The target is a DUF402 domain-containing protein from unclassified Bacillota, possibly a single domain of it: MNAIRLMGFKADGQAHRLWQRLYLGEEDDEKYVFFSLYPSITETNGRRWSNSEPTIYYCSKKHFYNIIVMFRDMGSIAYYVNIATPTMPLEKENEYGFIDLDLDVKLTEDKKIKILDQDEFEKNGEKYNYSEKLKKVSQDSVKVICEMIKENHPYFSDDYNRNKLNKYMESYRNVLGNKNI

The starting binder is a 68-residue minibinder: MRRRESRRRSEKLREKAKASIRQFLENFDDDDDDNLAALFKLFSLLSLFFRFVYHLERSDDFRRRRRR

Predicted complex (target, then binder):
């Protein structure tokens, strides 16, 4: 099984963030679900970092968001949501991408909702001339995410995601077979 | 010298990618079928651009190591 690369682009065409060491956990008509035990992240400034925090990536094929589930050391879970185009496969196998639309939503470990970067969204909307429909779908997606959190949607359930990670870890180990450290 | 030609080609692709992204963002309409087709075309171009940038970075690193 080959590692997945997930690329987040900004409106200026730059790869804003690159996630590596991801693997496909499941896929259906609505989404890709990736996971990683040791994600490697490269940021715009070339800074690269890794951590031992497992992650799950719910990458919608249709909706204007993707959801990152971060498993902290002490067992708590934090959630980070990019408001972004649907996730699309790139020409090369095992590469996927989306365009970041500036807005994001965080659900902290203590279950507080934070909506971020509204000023960046407004600035870029003017600079890059976002259509009114693009602005609407972006802002509506924030509302949808907040509603999903308030309604205890499985993607924002700690227990649901712990079970998902365990299932993916079992599949990951089986695929690697004898490839141990 | 081929690395310089690759960098010029990468810059060309970057400008095409920027233009394609701006066109998508400016003209986005809620019509599902048109949006998906536009996204496929756009990400095909971005994939080519990423190939050239990533290749140039690896080639530069590889070249410096090889000369040592």
């Amino acid at each position: 099984m080959n590692a997945i690369r997930l690329m987040g682009f900004k409106a200026d065409g730059q790869a804003h963030r690159l996630w590596q060491r991801l693997y496909l956990g499941e896929e259906d008509d609505e989404k890709y679900v990736f996971f990683s035990l040791y994600p490697s992240i490269t940021e715009t400034n070339g800074r690269r970092w890794s951590n031992s925090e497992p992650t799950i990536y719910y990458c919608s094929k249709k909706h204007f968001y993707n959801i990152i589930v971060m498993f902290r050391d002490m067992g708590s879970i934090a959630y980070y949501v990019n408001i972004a185009t649907p996730t699309m496969p790139l020409e090369k196998e095992n590469e996927y991408g989306f365009i970041d639309l500036d807005l994001d939503v965080k659900l902290t470990e203590d279950k507080k909702i934070k909506i971020l970067d509204q000023d960046e969204f407004e600035k870029n909307g003017e600079k890059y001339n976002y259509s009114e429909k693009l602005k609407k779908v972006s802002q509506d997606s924030v509302k949808v995410i907040c509603e999903m959190i308030k309604e205890n949607h499985p993607y924002f359930s700690d227990d649901y995601n712990r079970n998902k990670l365990n299932k993916y870890m079992e599949s990951y180990r089986n695929v690697l077979g004898n490839k141990n450290i | 010298m081929r690395r310089r030609e690759s960098r010029r080609r990468s810059e060309k692709l970057r400008e095409k990618a920027k233009a394609s992204i701006r066109q998508f963002l400016e003209n986005f309409d809620d019509d599902d079928d048109d949006n998906l087709a536009a996204l496929f075309k756009l990400f095909s171009l971005l994939s080519l651009f990423f190939r050239f940038v990533y290749h140039l970075e690896r080639s530069d690193d590889f070249r410096r190591r090889r000369r040592r």

The binder's first helix and following loop lie against target residues A11, D12, I99 and the stretch around Y130 to L134. Its second helix crosses a largely nonpolar patch formed by the target's M7, F9, M88, L90 and I99, bordered by the charged E91, K92 and E95. Every structure and outcome here is predicted by computation, not measured.

## Trial 1: S44→N

Binder S44, in the second helix, packs against target E91 and hydrogen-bonds to it. S44→N is predicted to be binding-neutral. The asparagine only grazes E91, and binder L39 loses contact with target P86, suggesting that these contacts matter little here. Serine stays.

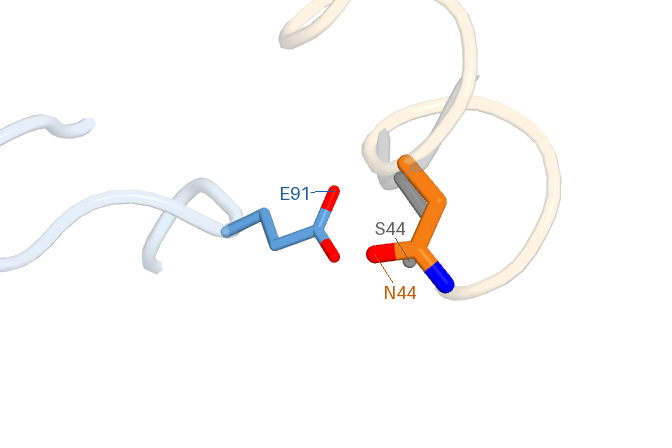
S44→N beside target E91, with the old side chain gray, the new one orange and target residues blue. Each close-up shows one of several predicted models, with close polar atoms joined by dashes; the text counts only contacts that most of the models share.

## Trial 2: F43→L

Binder F43, in the second helix, sits among target F9, M88, L90, G97, F98 and I99. The predicted effect of F43→L is to strengthen binding. Leucine keeps all these partners except I99, which binder F24 and L39 now reach, while binder S47 gains a hydrogen bond to target E95. The smaller side chain probably lets its neighbours settle closer. This becomes the running best.

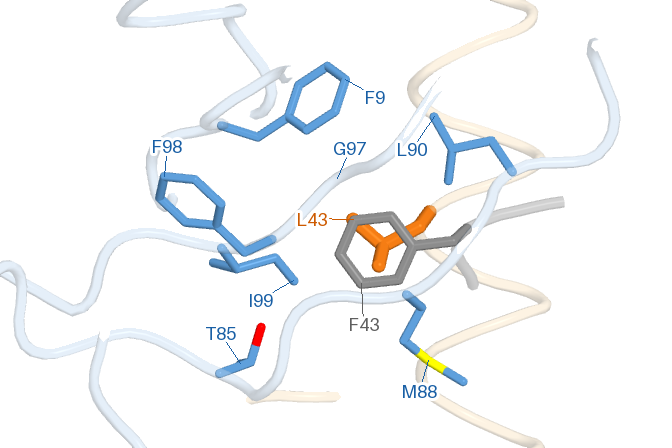
F43→L among target F9, M88, L90, G97, F98 and I99.

## Trial 3: R51→H

Farther along that helix, binder R51 packs on target K92 and forms a salt bridge with E95. The R51→H variant shows a gain in computed affinity. Histidine rests against both residues and hydrogen-bonds to E95. Its compact ring may fit this edge better, without bringing a full positive charge near K92. It joins L43 in the running best.

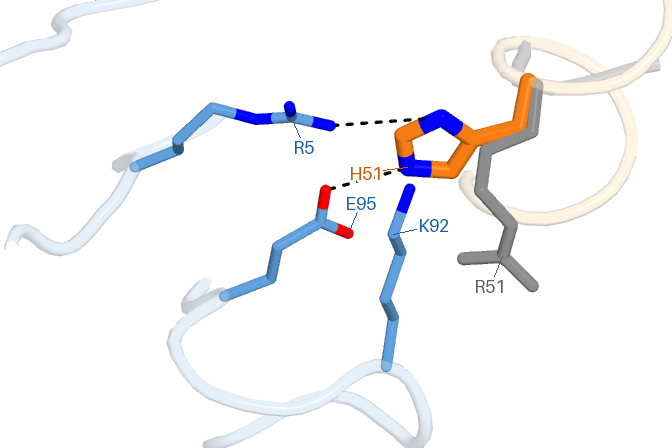
R51→H with target R5, K92 and E95.

## Trial 4: R14→Q

Binder R14, in the first helix, has no steady contact with the target. R14→Q is modelled as affinity-neutral. The new glutamine merely brushes the target's own Q14, so the position is probably too peripheral to matter. It is not kept.

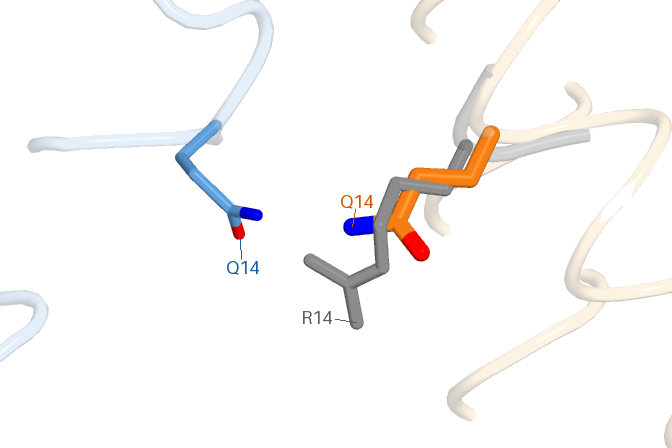
Binder R14→Q near target Q14.

## Trial 5: H51→Q

Binder H51 leans on target K92 and E95, with a hydrogen bond to the latter. The expected effect of H51→Q on affinity is detrimental. Glutamine preserves the hydrogen bond but loses the packing, and a new bond from binder E26 to target N129 does not compensate. Histidine's advantage likely comes from supplying both a ring surface and a polar contact, and it stays.

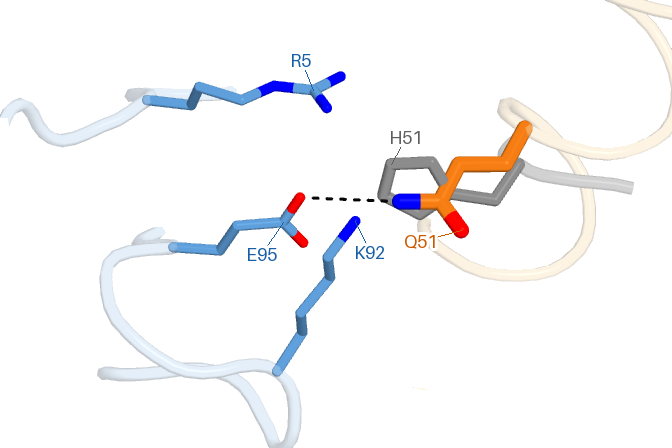
H51→Q with target R5, K92 and E95.

## Trial 6: D29→Y

Binder D29, in the loop, lies against target K133 and makes a salt bridge with it. After D29→Y, the interface is predicted to be far less stable. The variant cannot be placed on the target with confidence, so its contacts are unknown. Losing the negative charge or adding a bulky ring to the loop could be responsible. Aspartate stays.

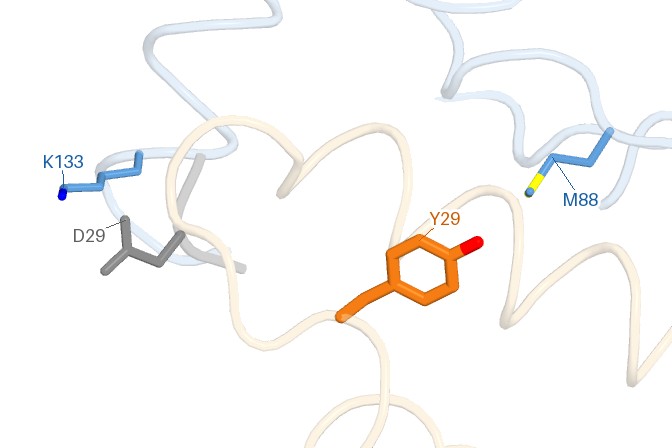
D29→Y, laid onto the earlier design's pose, with target M88 and K133.

## Trial 7: D30→E

The next loop residue, binder D30, makes only glancing contact with target K133. D30→E is neutral for predicted binding. Glutamate hardly reaches K133 either, though binder L36 picks up target M88. Keeping the charge at such a marginal position probably changes little, and the running best stands.

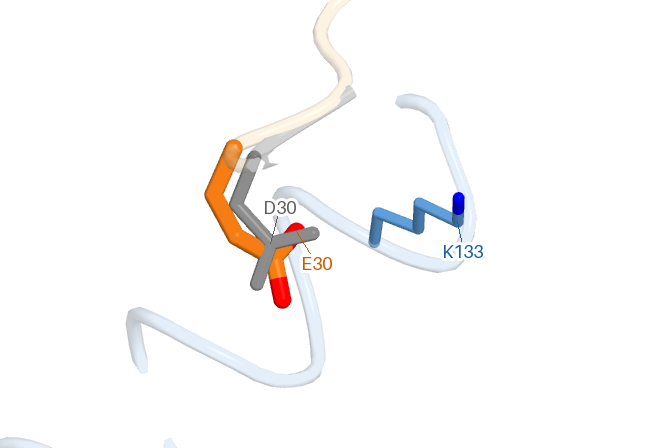
D30→E near target K133.

## Trial 8: L25→A

Binder L25, in the first helix, packs against target A11, Y130 and L134, and its backbone hydrogen-bonds to that of S131. In the model, L25→A weakens binding. Alanine retains Y130 and the backbone bond but cannot reach A11 or L134, and binder I21 loses target I99. The nonpolar pocket is likely left underfilled, so leucine stays.

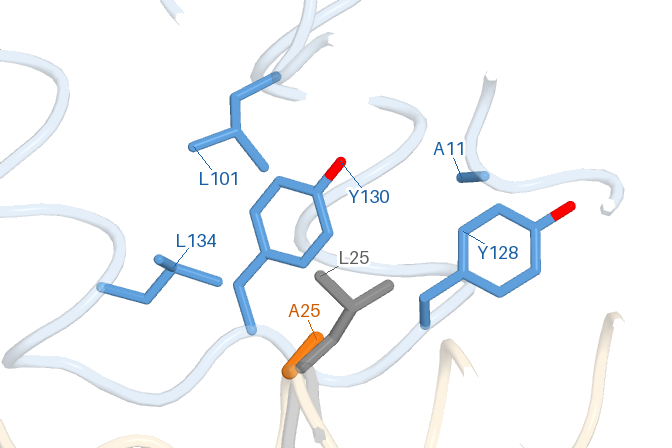
L25→A among target A11, L101, Y128, Y130 and L134.

## Trial 9: S47→K

Binder S47, in the second helix, hydrogen-bonds to target E95. The S47→K variant suffers a large loss in predicted affinity. Lysine forms a salt bridge with E95 and packs on target M7 and L90, but its neighbours rearrange. Binder F50 trades M7 for F9 and Y54 finds T42, while S44 loses E91 and H51 loses K92. The long side chain probably disturbs the helix's fit by more than a salt bridge repays. Serine stays.

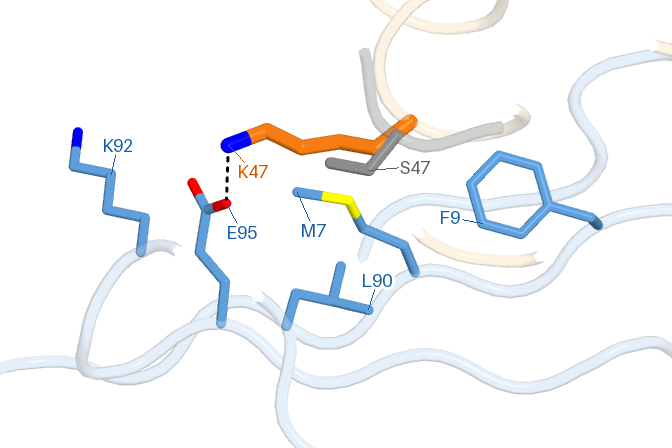
S47→K with target M7, F9, L90, K92 and E95.

## Trial 10: L25→F

Binder L25 again starts against target A11, Y130 and L134, with its backbone bond to S131. L25→F is predicted to reduce affinity. Phenylalanine keeps those contacts and adds target I99 and L101. Binder L43 also gains I99, but I21 loses it, as it does with alanine. With both smaller and larger residues faring worse, leucine seems the best match for the space and is retained.

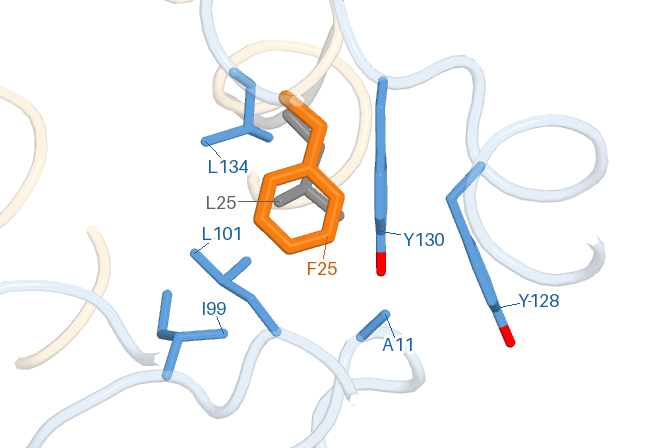
L25→F among target A11, I99, L101, Y128, Y130 and L134.

## Trial 11: K18→L

In the running best, binder K18 of the first helix only skims target D12. No effect on affinity is expected from K18→L. Leucine does pack on D12, but a nonpolar side chain probably gains little against an acidic one. It is not carried forward.

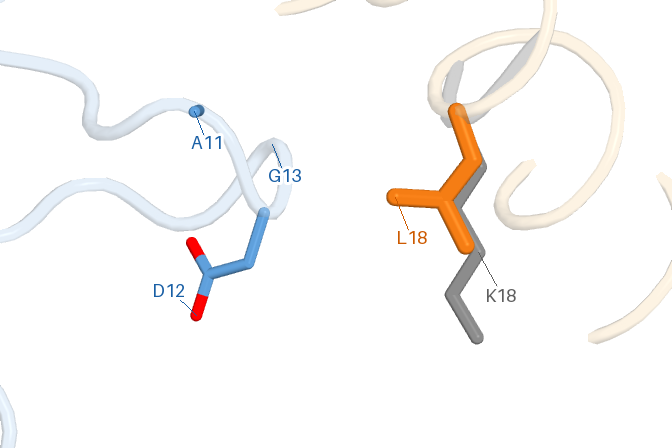
K18→L near target A11, D12 and G13.

## Trial 12: F49→W

Binder F49, in the second helix, is at the limit of contact with target G13. With F49→W, the modelled interface is plausibly as stable as before. Tryptophan reaches target Q14, apparently a rim position with room for bulk but little reward for it. Phenylalanine stays.

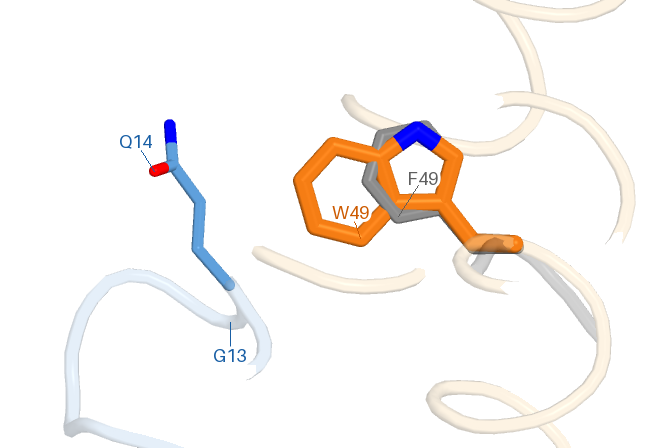
F49→W near target G13 and Q14.

## Trial 13: L46→W

A helical turn earlier, binder L46 rests on target F9 and G13. L46→W is a large loss for predicted binding. Tryptophan touches the same residues; elsewhere, binder L36 and F40 gain target M88 and P89 respectively, and S44 loses E91. These contacts do not explain so large a drop, though the big ring may force the helix to shift. Leucine stays.

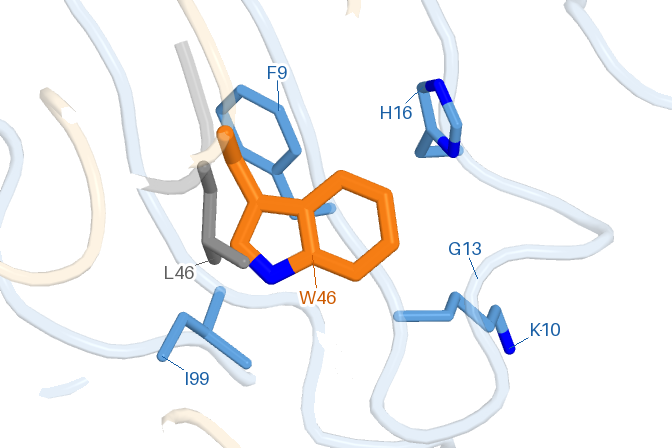
L46→W with target F9, K10, G13, H16 and I99.

## Trial 14: F28→Y

Binder F28, in the loop, packs on target F64, K133 and L134 and hydrogen-bonds through its backbone to S131. F28→Y leaves computed binding about as it is. Tyrosine keeps these contacts, and binder D30 gains a salt bridge with K133. The shared aromatic ring likely does the work, and the substitution is not kept.

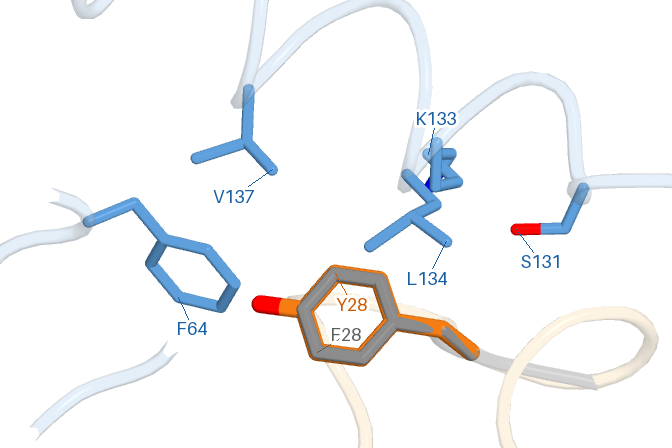
F28→Y among target F64, S131, K133, L134 and V137.

## Trial 15: S44→N

With L43 and H51 in place, binder S44 packs on target E91 without its original hydrogen bond. On this background, S44→N brings a gain in predicted affinity. Asparagine packs on target L90 and E91 and hydrogen-bonds to the E91 backbone. The same substitution is neutral in trial 1, so the intervening changes have probably repositioned the helix to suit it. N44 enters the running best.

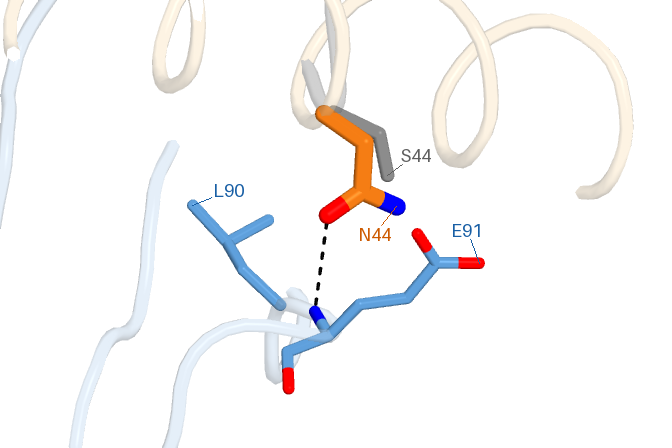
S44→N with target L90 and E91.

## Trial 16: F28→Y

Binder F28 still lies against target F64, K133 and L134, its backbone bonded to S131. Alongside N44, F28→Y is predicted to be affinity-neutral. The contacts persist and the salt bridge from binder D30 to K133 reappears, again suggesting that the hydroxyl is tolerated but unnecessary. Phenylalanine stays.

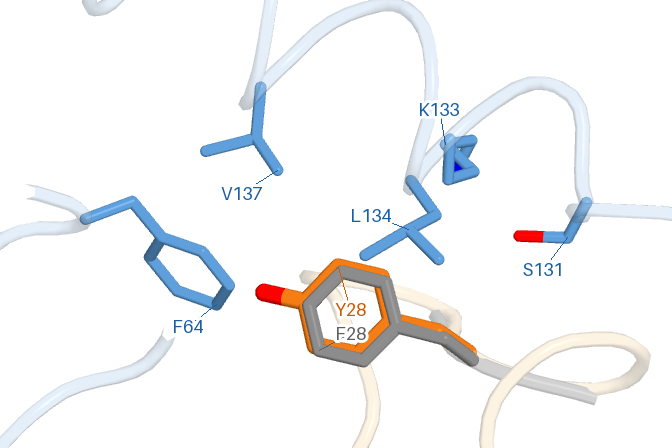
F28→Y with target F64, S131, K133, L134 and V137.

## Trial 17: F40→K

Binder F40, in the second helix, packs on target M88 and E91. F40→K has no expected effect on affinity. Lysine loses E91 but keeps M88, where its hydrocarbon stem may stand in for the ring. It is not adopted.

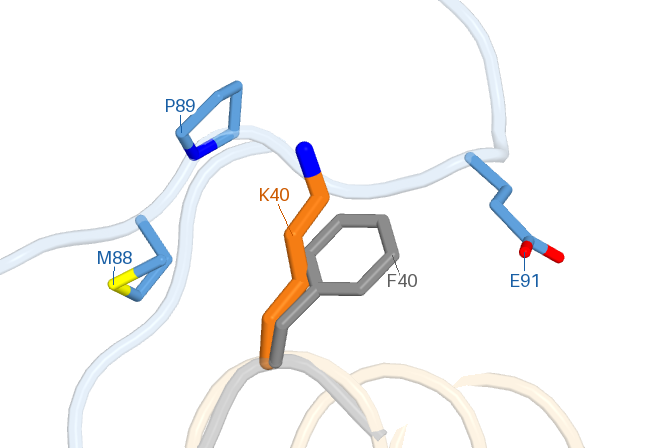
F40→K near target M88, P89 and E91.

## What the target wants

The overall best design carries F43→L, R51→H and S44→N, and is predicted to bind far better than the start, with a confidently modelled interface: MRRRESRRRSEKLREKAKASIRQFLENFDDDDDDNLAALFKLLNLLSLFFHFVYHLERSDDFRRRRRR

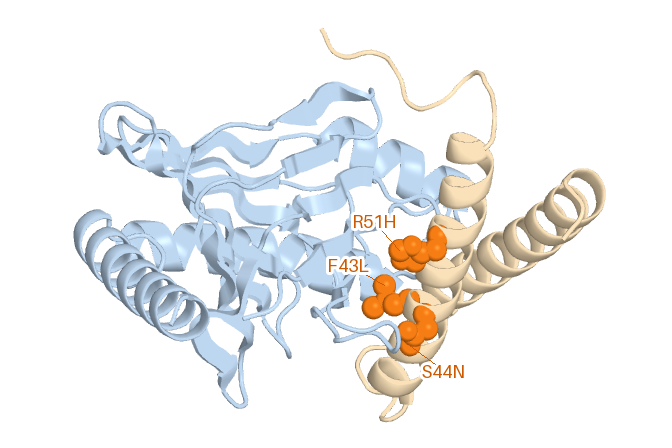
The final complex, with the target pale blue, the binder pale orange and side chains that differ from the start as orange spheres.

The predictions favor nonpolar side chains of moderate size in the core: binder leucines at 25 against target A11, Y130 and L134, at 43 against F9, M88 and L90, and at 46 against F9 and G13. Binder I21, F24, L39 and L42 cover target I99, and F50 covers M7, though these positions are untested. In the loop, either phenylalanine or tyrosine serves at 28, and aspartate is favored at 29, facing target K133.

Along the target's charged edge, the predictions favor compact polar residues: binder N44 for the E91 backbone once L43 and H51 are present, S47 for E95, and H51 for both K92 and E95. Binder positions 14, 18, 30, 40 and 49 tolerate the substitutions tried without benefit. The changes to avoid are alanine or phenylalanine at 25, glutamine at 51 and, above all, tyrosine at 29, tryptophan at 46 or lysine at 47. On this surface, an added contact or salt bridge seems to count for less than a side chain that fits its space.